What a binder needs to hold a MarR family regulator

What stands out most at this site? Probably W187, its only tryptophan, a broad aromatic surface on the target. The target is a MarR family transcriptional regulator from Streptomycetaceae, one of a family of bacterial proteins that bind DNA and control genes. Around W187 lie greasy residues such as L209, F212 and L216, a row of acids (D210, D217, D220) and a basic patch (R91, R98, R101).

Target sequence: MTEEDRCVPTARAVIPSQVRILTTFAHLSGPDRAVVVSARVAKHIGISGDTVTETLRFFASAGLLQGARGRYAITAAGAEVARLWPQDETRARVLLHRSFRDHWATRLALELLRDGPVDQSILAEQLQQGLPGNPRRGMYLVEWLVIALVVNRDGAMRIHAPTVDDHLGNIPAGAVSAARVTDTGQWRIMGMTNESLKRLPGPRYAAVLDAFCQVLDNLDQVENA

What is being changed? A three-helix minibinder of 63 residues. In its starting form, helix 2 supplies greasy side chains and lysines, helix 3 covers W187 and Y205, and helix 1 touches more lightly.

Starting design: MSEYLKEFFYIEVQAKTPLEELRLVKVKFKEALEAYKKNPTEEGREKLDVLLKQGIKVVKKFL

The two are predicted to dock like this:
């Protein structure tokens, strides 16, 4: 990819508004994923045409839209991300990971992270090096990389490259809360709600979860038998 | 990315069948539960809550 193909997000809209541009684009494109012009999206949500155009170009660079020269149609991946986002953001982010895995920004970010974590504002500046516009464009680019699960952000706002063993590490409480948001936010095990289970003292909590381990073991053993 | 999202991401991407999903959830759940027993933390509970939700989802596929 040439340097001229490198596209950063708009600085003129916060991430939730950029997501709304994608979901509105998907809505307007319909089940046939027809071509949609940026002016129609802009009119629909009340955001400037320039902001929409910059955002659509960025989404196209990530494979969520296809086309060129301001004529875009949503891809299957983009449509599914847009559909899932309001219902199951975690699954939408997993799909987005597939779109960002080979993105120029991901490749460059991982190169810059070779020698350890980098402060988010420094990484943003480095990713935007040689590209025009407000520095917030680079900050929003880093936000998209974190959202797409291609890099990690710690509690000190430093960005980390992922490792093969990252899935064995600790989970921050805030991230768990965000990932569990559902239409009800409630589930049950053995007649207990998730809220009742959380209130159990540690030994009783562990004992209930041991019982669930036996359920998993028995199901696995039946399949092997 | 948060460690929780990595666990969820790994399971959602790697498992192609309900049995594969069951086996991945079982491994991750047991590991997280043993870690919690050794060092009971609020972070450990939050990780277990996520894995439990995934476990309930996969169990329903067998019933």
């Amino acid at each position: 990819m040439t340097e001229e193909d490198r596209c950063v997000p708009t600085a003129r809209a916060v991430i939730p508004s950029q997501v709304r541009i994608l979901t509105t684009f998907a809505h307007l494109s319909g089940p046939d994923r027809a071509v949609v012009v940026s002016a129609r999206v802009a009119k629909h949500i009340g955001i400037s045409g320039d902001t929409v155009t910059e955002t659509l170009r960025f989404f196209a660079s990530a494979g969520l839209l296809q086309g060129a020269r301001g004529r875009y149609a949503i891809t299957a991946a983009g449509a599914e991300v847009a559909r899932l986002w309001p219902q199951d953001e975690t699954r939408a982010r997993v799909l987005l990971h597939r779109s960002f895995r080979d993105h120029w920004a991901t490749r460059l970010a991982l190169e810059l992270l070779r020698d350890g974590p980098v402060d988010q504002s420094i990484l943003a500046e480095q990713l935007q090096q040689g590209l025009p516009g407000n520095p917030r464009r680079g900050m929003y680019l880093v936000e998209w990389l974190v959202i797409a699960l291609v890099v990690n952000r710690d509690g000190a706002m430093r960005i980390h490259a992922p490792t093969v063993d990252d899935h064995l590490g600790n989970i921050p409480a805030g991230a768990v809360s965000a990932a569990r948001v559902t239409d009800t936010g409630q589930w049950r095990i053995m007649g207990m709600t998730n809220e009742s289970l959380k209130r159990l003292p540690g030994p009783r909590y562990a004992a209930v979860l041991d019982a669930f381990c036996q359920v998993l073991d028995n199901l696995d053993q039946v399949e092997n038998a | 990315m948060s460690e929780y999202l990595k666990e969820f991401f790994y399971i959602e991407v790697q498992a192609k069948t309900p049995l594969e999903e069951l086996r991945l959830v079982k491994v991750k759940f047991k590991e997280a539960l043993e870690a919690y027993k050794k060092n009971p933390t609020e972070e450990g509970r939050e990780k277990l809550d996520v894995l439990l939700k995934q476990g309930i989802k996969v169990v329903k596929k067998f019933l």

How are the outcomes known? Structures and binding alike are computed, not measured. Whether any design really binds is unknown.

The first design makes four changes to the binder: Y10W in helix 1, L22M and K26E in helix 2, and L48Q in helix 3. Y10 only grazes the target's H167, L22 lies against L216, L219 and D220, K26 forms salt bridges with D217 and D220, and L48 rests on Y205 and L209. Which label fits the set: beneficial, detrimental or neutral?

Result: Detrimental, by prediction. The model settles on no trustworthy pose, so new contacts cannot be read. K26E places a negative charge near target acids, a likely but unisolated part of the trouble. The starting design remains the working design.

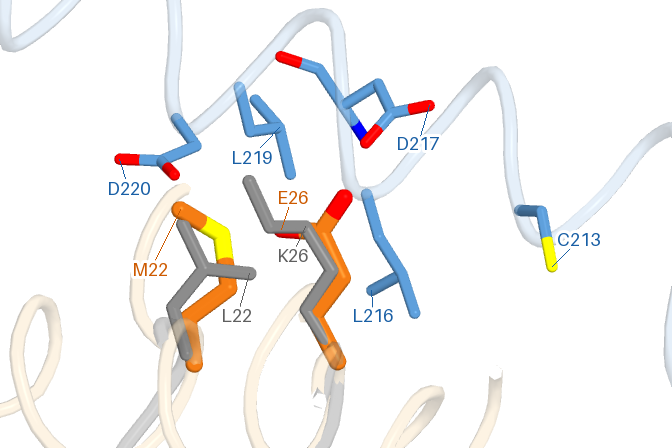
Close-up of K26E and L22M near the target's L216, D217, L219 and D220, with the old side chains gray, the new ones orange and the target's residues blue. In every panel, a dashed line is a polar contact in that particular model; only those that persist from model to model count as bonds in the text.

The next design makes K28L in helix 2, with R45K, D49Q and I56V in helix 3. K28 has no steady contact. R45 hydrogen-bonds to the target backbone at K198 and L200 and lies on Y205, D49 forms a salt bridge with K198 and a hydrogen bond with Y205, and I56 covers W187 and F212. Do these changes disrupt the binder's association with the target?

Result: No, association is predicted to be promoted, by a plain margin. L28 now lies against the target's T90 and L149. K45 keeps the K198 backbone and Y205, Q49 keeps K198 and Y205 without the salt bridge, and V56 adds V181 to W187 and F212. The pose also shifts. The greasy contact from L28 may help, but the four changes share the credit. This becomes the working design.

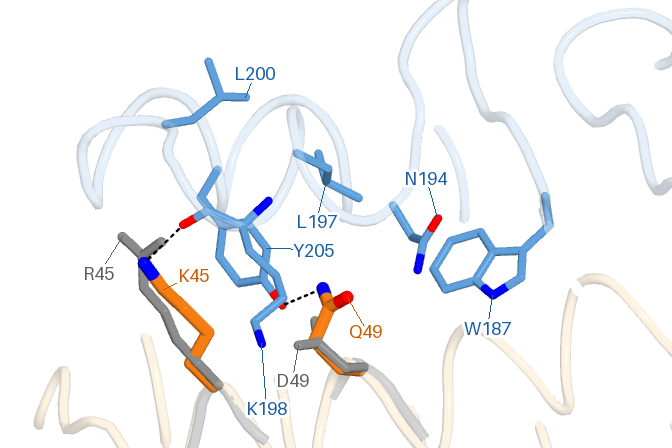
Close-up of R45K and D49Q near the target's W187, K198, L200 and Y205, with the old binder laid onto the new pose.

What if three of those positions go back? This design makes L28K, K45R and Q49D, leaving V56 in place. L28 touches T90 and L149, K45 holds the K198 backbone and Y205, and Q49 meets K198 and Y205. Relative to the working design, is this a tighter or a looser binder of the target?

Result: Looser, plainly so in the prediction. K28 again has no steady contact, D49 keeps Y205 but not its packing on K198, and R45 regains the L200 backbone. Losing the nonpolar L28 is a plausible reason, though the three changes are judged together. The working design stays.

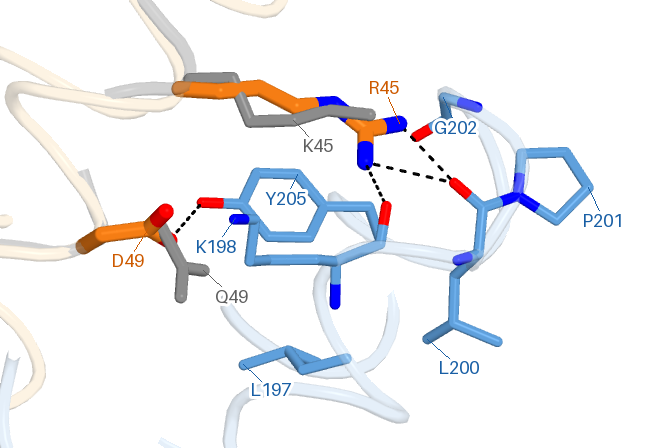
Close-up of K45R and Q49D near the target's K198, L200 and Y205, with the old binder laid onto the new pose.

Another design makes P40M in the loop between helices 2 and 3, K45R in helix 3 and L63Q at the tail. P40 has no steady contact, K45 holds the K198 backbone and Y205, and L63 grazes the target's V176. True or false: this design binds the target less tightly than the working design does.

Result: False; it is predicted to bind much more tightly. M40 now lies on the target's G202 and P203, R45 reaches the backbone of both K198 and L200, and Q63 touches nothing steadily. The pose shifts, bringing M1 to L168 and E7 to H97 and R98. The added nonpolar contact from M40 probably helps, but no single change is isolated. This is the new working design.

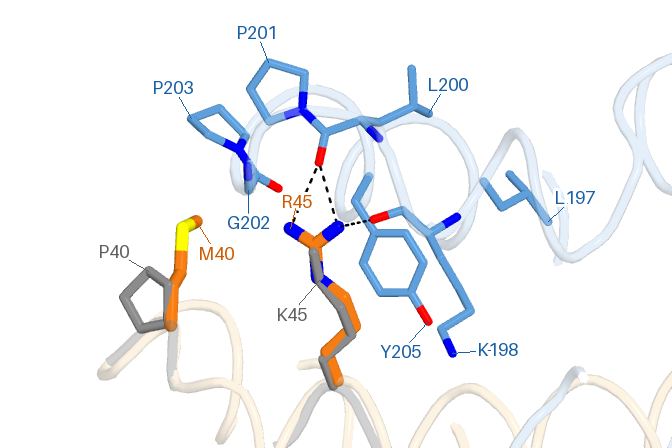
Close-up of K45R and P40M near the target's K198, L200, G202, P203 and Y205, with the old binder laid onto the new pose.

Now three changes fall in helix 2: E20Q, F29L and K37R. E20 grazes the target's R93, F29 lies on L209, F212 and C213, and K37 packs against A206 while forming a salt bridge with D210. Could these changes weaken the interaction with the target?

Result: Yes, a large weakening is predicted. L29 keeps F212 and C213 but loses L209. R37 keeps D210 but loses A206, and Q20 only grazes L168. Leucine is smaller than phenylalanine, which may explain the thinner contact, though the changes are not separated. The working design stays.

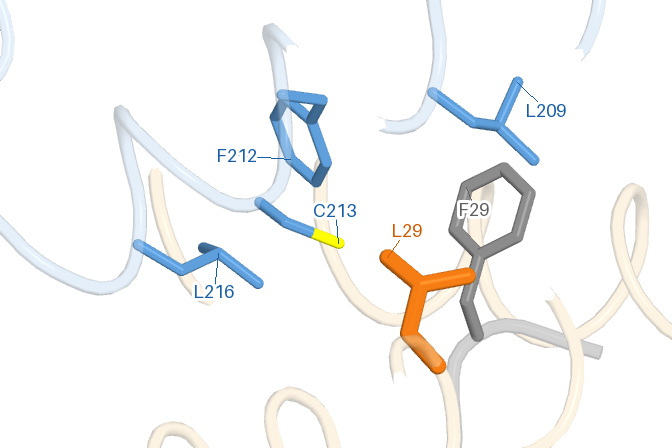
Close-up of F29L near the target's L209, F212, C213 and L216.

One change stands alone here: V13P, in helix 1, where V13 rests on the target's P162 and H167. Is complex formation with the target favoured or disfavoured by V13P?

Result: Strongly disfavoured, according to the prediction. P13 touches M157 instead, and the shifted pose costs M1 its contact with L168 and E7 its contacts with H97 and R98. Proline fits poorly inside a helix, a likely reason. The working design is unchanged.

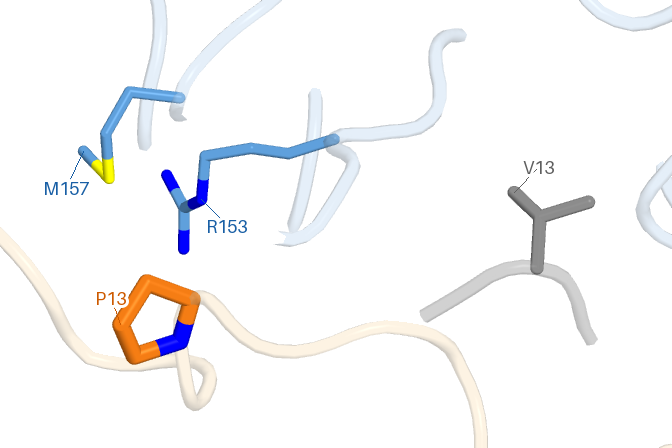
Close-up of V13P near the target's R153 and M157, with the old binder laid onto the new pose.

This design combines Q14F in helix 1, K16E in the following loop, and K26R and E31I in helix 2. Q14 hydrogen-bonds to the L149 backbone and packs on L149, N152 and P162. K16 hydrogen-bonds to N152, K26 forms salt bridges with D217 and D220, and E31 forms one with R98. Is the set beneficial, detrimental or neutral?

Result: Detrimental, by a large predicted margin. F14 keeps only N152, E16 pairs with the target's R153, R26 still holds both acids, and I31 lies on R91. Isoleucine has no charge to offer R98, which may contribute, but the set cannot be untangled. The working design stays.

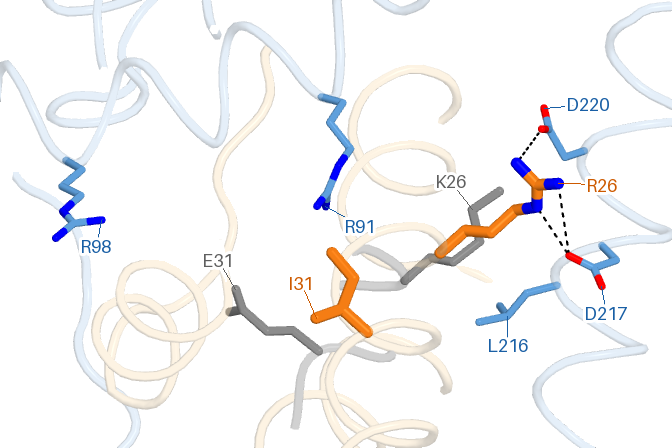
Close-up of K26R and E31I near the target's R91, R98, L216, D217 and D220.

Next come L19F in helix 2, M40A in the loop and L52I in helix 3. L19 lies against the target's E223, M40 against G202 and P203, and L52 against W187, I189 and F212. Do these changes disrupt the binder's association with the target?

Result: Yes, association is predicted to be badly disrupted. F19 keeps E223, and I52 keeps W187 and I189 but trades F212 for L209. A40 has no steady contact, perhaps because alanine is so much smaller than methionine. Its share of the loss is unknown. The working design stays.

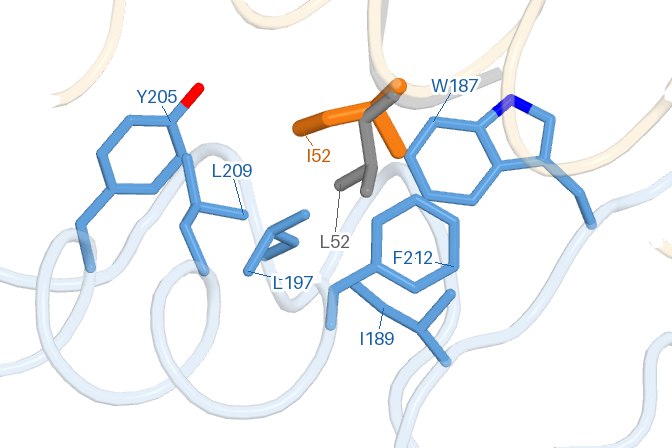
Close-up of L52I near the target's W187, I189, L209 and F212, with the old binder laid onto the new pose.

Four changes arrive together: F9H in helix 1, L28D in helix 2, and L48Y and K60E in helix 3. F9 lies on the target's H167, L28 grazes V94 and R98, L48 rests on Y205 and L209, and K60 has no steady contact. Is this design a tighter or a looser binder than the working design?

Result: Much looser, the model predicts. H9 loses its contact, D28 gains a salt bridge with R101, Y48 keeps Y205 and L209, and E60 grazes R180. Histidine is more polar than phenylalanine and may suit its spot less well, though four changes are mixed here. The working design stays.

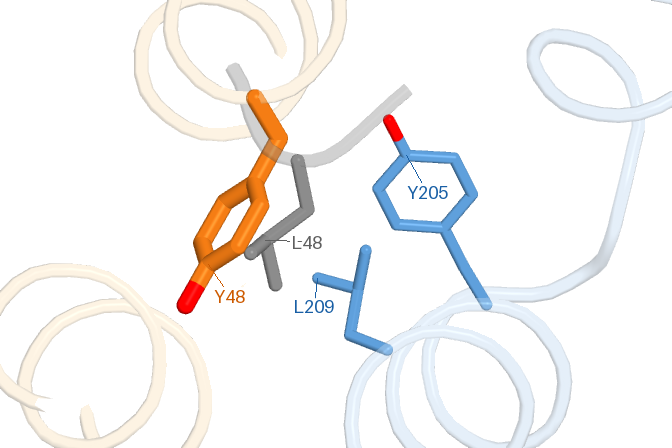
Close-up of L48Y near the target's Y205 and L209.

Y10M is tried by itself in helix 1. In the working design Y10 packs against the target's H97, V150, P162 and V164, and hydrogen-bonds to the V150 backbone. True or false: the Y10M design binds the target less tightly than the working design does.

Result: True; it is predicted to bind far less tightly. M10 has no steady contact, and the pose shifts so that K16 sits close to R101, like charge beside like. Methionine lacks tyrosine's ring and hydroxyl, the likely reason. The working design stays.

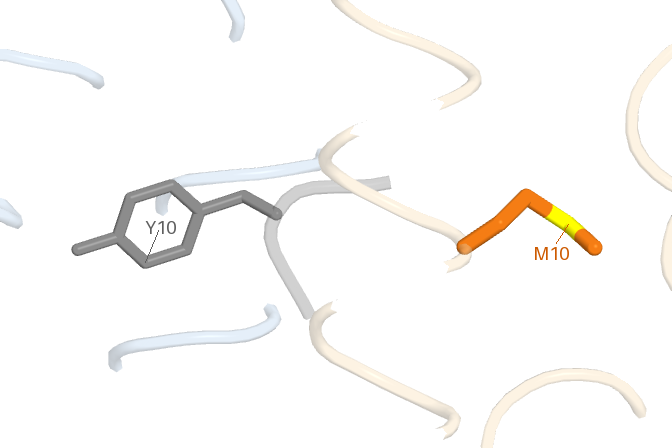
Close-up of Y10M, with the old binder laid onto the new pose and no target residue close enough to be drawn.

The following design makes K16M in the loop, V27I in helix 2 and R45L in helix 3. K16 hydrogen-bonds to the target's N152, V27 lies on T90, R91 and V94, and R45 holds the K198 and L200 backbone and rests on Y205. Could these changes weaken the interaction?

Result: Yes, very likely and by a lot, in the prediction. No dependable pose emerges, so new contacts are unknown. Methionine and leucine cannot replace the side-chain hydrogen bonds of K16 and R45, a plausible cause. The working design stays.

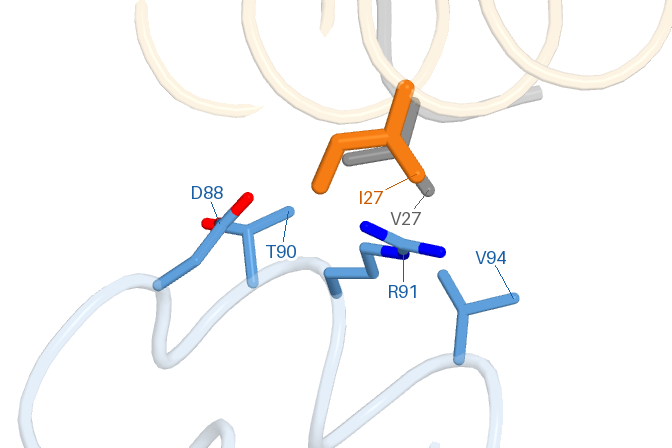
Close-up of V27I near the target's T90, R91 and V94, with the variant laid onto the earlier design's pose.

E12F is another single change in helix 1, at a residue with no steady contact with the target. Is complex formation favoured or disfavoured by E12F?

Result: Favoured, by a plain predicted margin. F12 has no steady contact either. Elsewhere I11 gains L149 and L28 gains V94, while V13 loses P162 and R23 loses its packing on D220. These contacts do not clearly explain the gain. E12F carries forward into the working design.

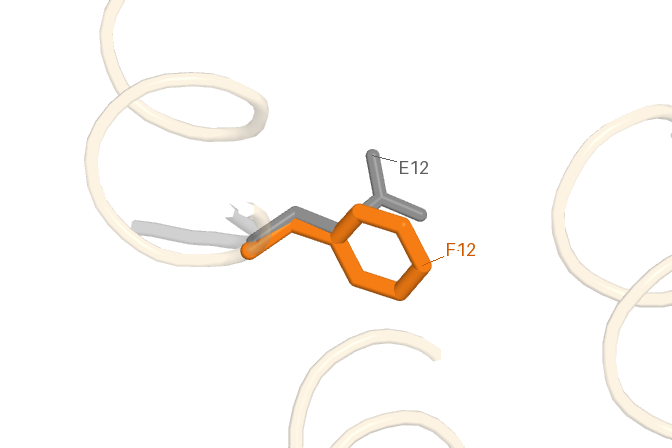
Close-up of E12F, with no target residue close enough to be drawn.

Here Y4W and E7D alter helix 1, L24Q helix 2 and M40I the loop. Y4 grazes the target's R98, E7 packs on H97 and R98 and forms salt bridges with R98 and R101, L24 lies on T90, and M40 covers G202 and P203. Beneficial, detrimental or neutral?

Result: Detrimental, with a large predicted loss. W4 has no steady contact, D7 keeps only the R101 salt bridge, Q24 grazes T90 and L149, and I40 keeps G202 and P203. Aspartate is shorter than glutamate, which may explain the lost R98 contact. The working design stays.

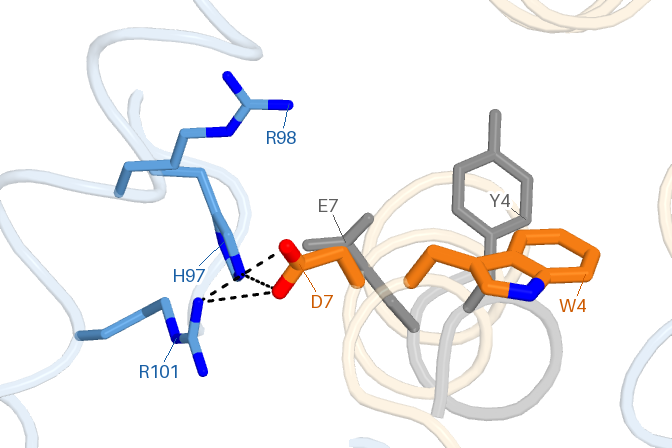
Close-up of E7D and Y4W near the target's H97, R98 and R101.

This design makes V13L in helix 1, K26R and E31Q in helix 2, and V56I in helix 3. V13 grazes the target's P162 and T163, K26 forms salt bridges with D217 and D220, E31 forms one with R98, and V56 lies on W187 and F212. Do the changes disrupt association?

Result: Yes, the prediction is a plain disruption. L13 packs on P162, R26 pairs with D88 and D217 but not D220, Q31 only grazes V94, and I56 keeps its contacts. Glutamine is uncharged and cannot keep the salt bridge with R98, one possible reason among several. The working design stays.

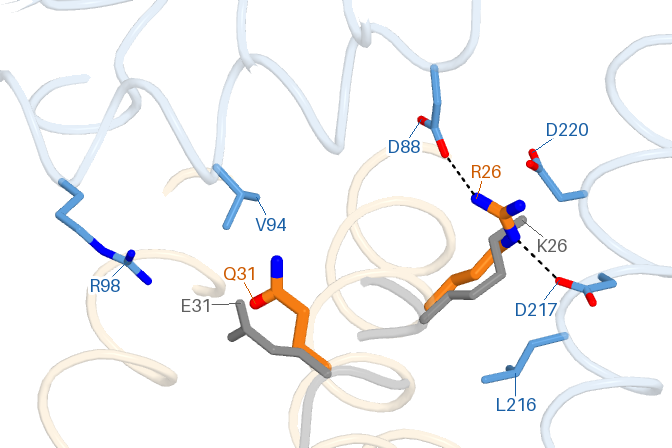
Close-up of K26R and E31Q near the target's D88, V94, R98, D217 and D220.

Helix 3 alone changes here: E43A, R45K and V56I. E43 has no steady contact, R45 holds the K198 and L200 backbone and rests on Y205, and V56 covers W187 and F212. Is this a tighter or a looser binder than the working design?

Result: Neither; predicted affinity is about the same. A43 still has no steady contact, K45 keeps all of R45's contacts, and I56 adds I189. Lysine and arginine are both positively charged, which probably helps the swap pass. The working design stays.

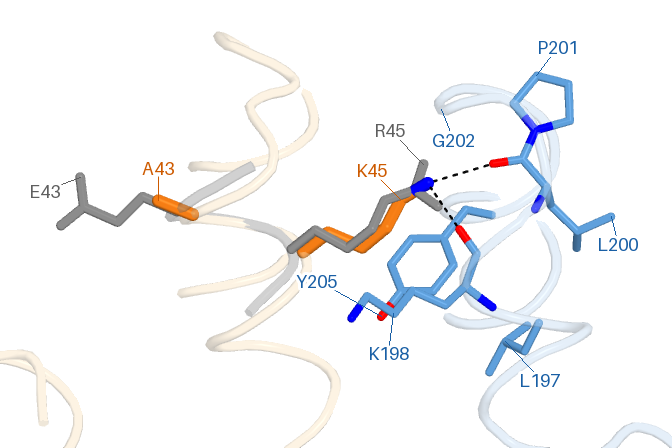
Close-up of R45K and E43A near the target's K198, L200 and Y205.

Which design is best overall? The one completed by E12F, predicted to bind far more tightly than the start. It differs from the start by E12F, K28L, P40M, D49Q, I56V and L63Q.

Final design: MSEYLKEFFYIFVQAKTPLEELRLVKVLFKEALEAYKKNMTEEGREKLQVLLKQGVKVVKKFQ

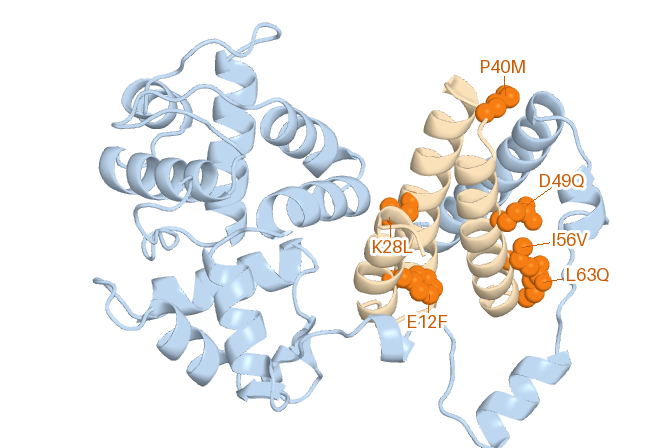
The whole final complex, with the target pale blue, the binder pale orange and the side chains that differ from the start shown as orange spheres.

What does this target want from a binder? The predictions favor tyrosine at position 10, against H97, V150, P162 and V164; methionine alone costs a great deal there. They disfavor proline at 13, and favor phenylalanine over glutamate at 12 for reasons the contacts leave open.

Helices 2 and 3 carry a nonpolar core: F29, L33, L48, L52 and V56 meet L209, F212, W187 and Y205. Valine and isoleucine both seem workable at 56. Leucine at 28 and methionine at 40 belong to improved designs, and their tested replacements all sit in worse ones, but always beside other changes.

Charge should complement the target. K26, K30 and K37 face D210, D217 and D220, while E7 and E31 face R98 and R101. Position 45 appears to accept lysine or arginine. The things to avoid are a proline within helix 1, a lost tyrosine at 10 and, more tentatively, reversed or missing charges and trimmed nonpolar side chains, since those were only tested in combination.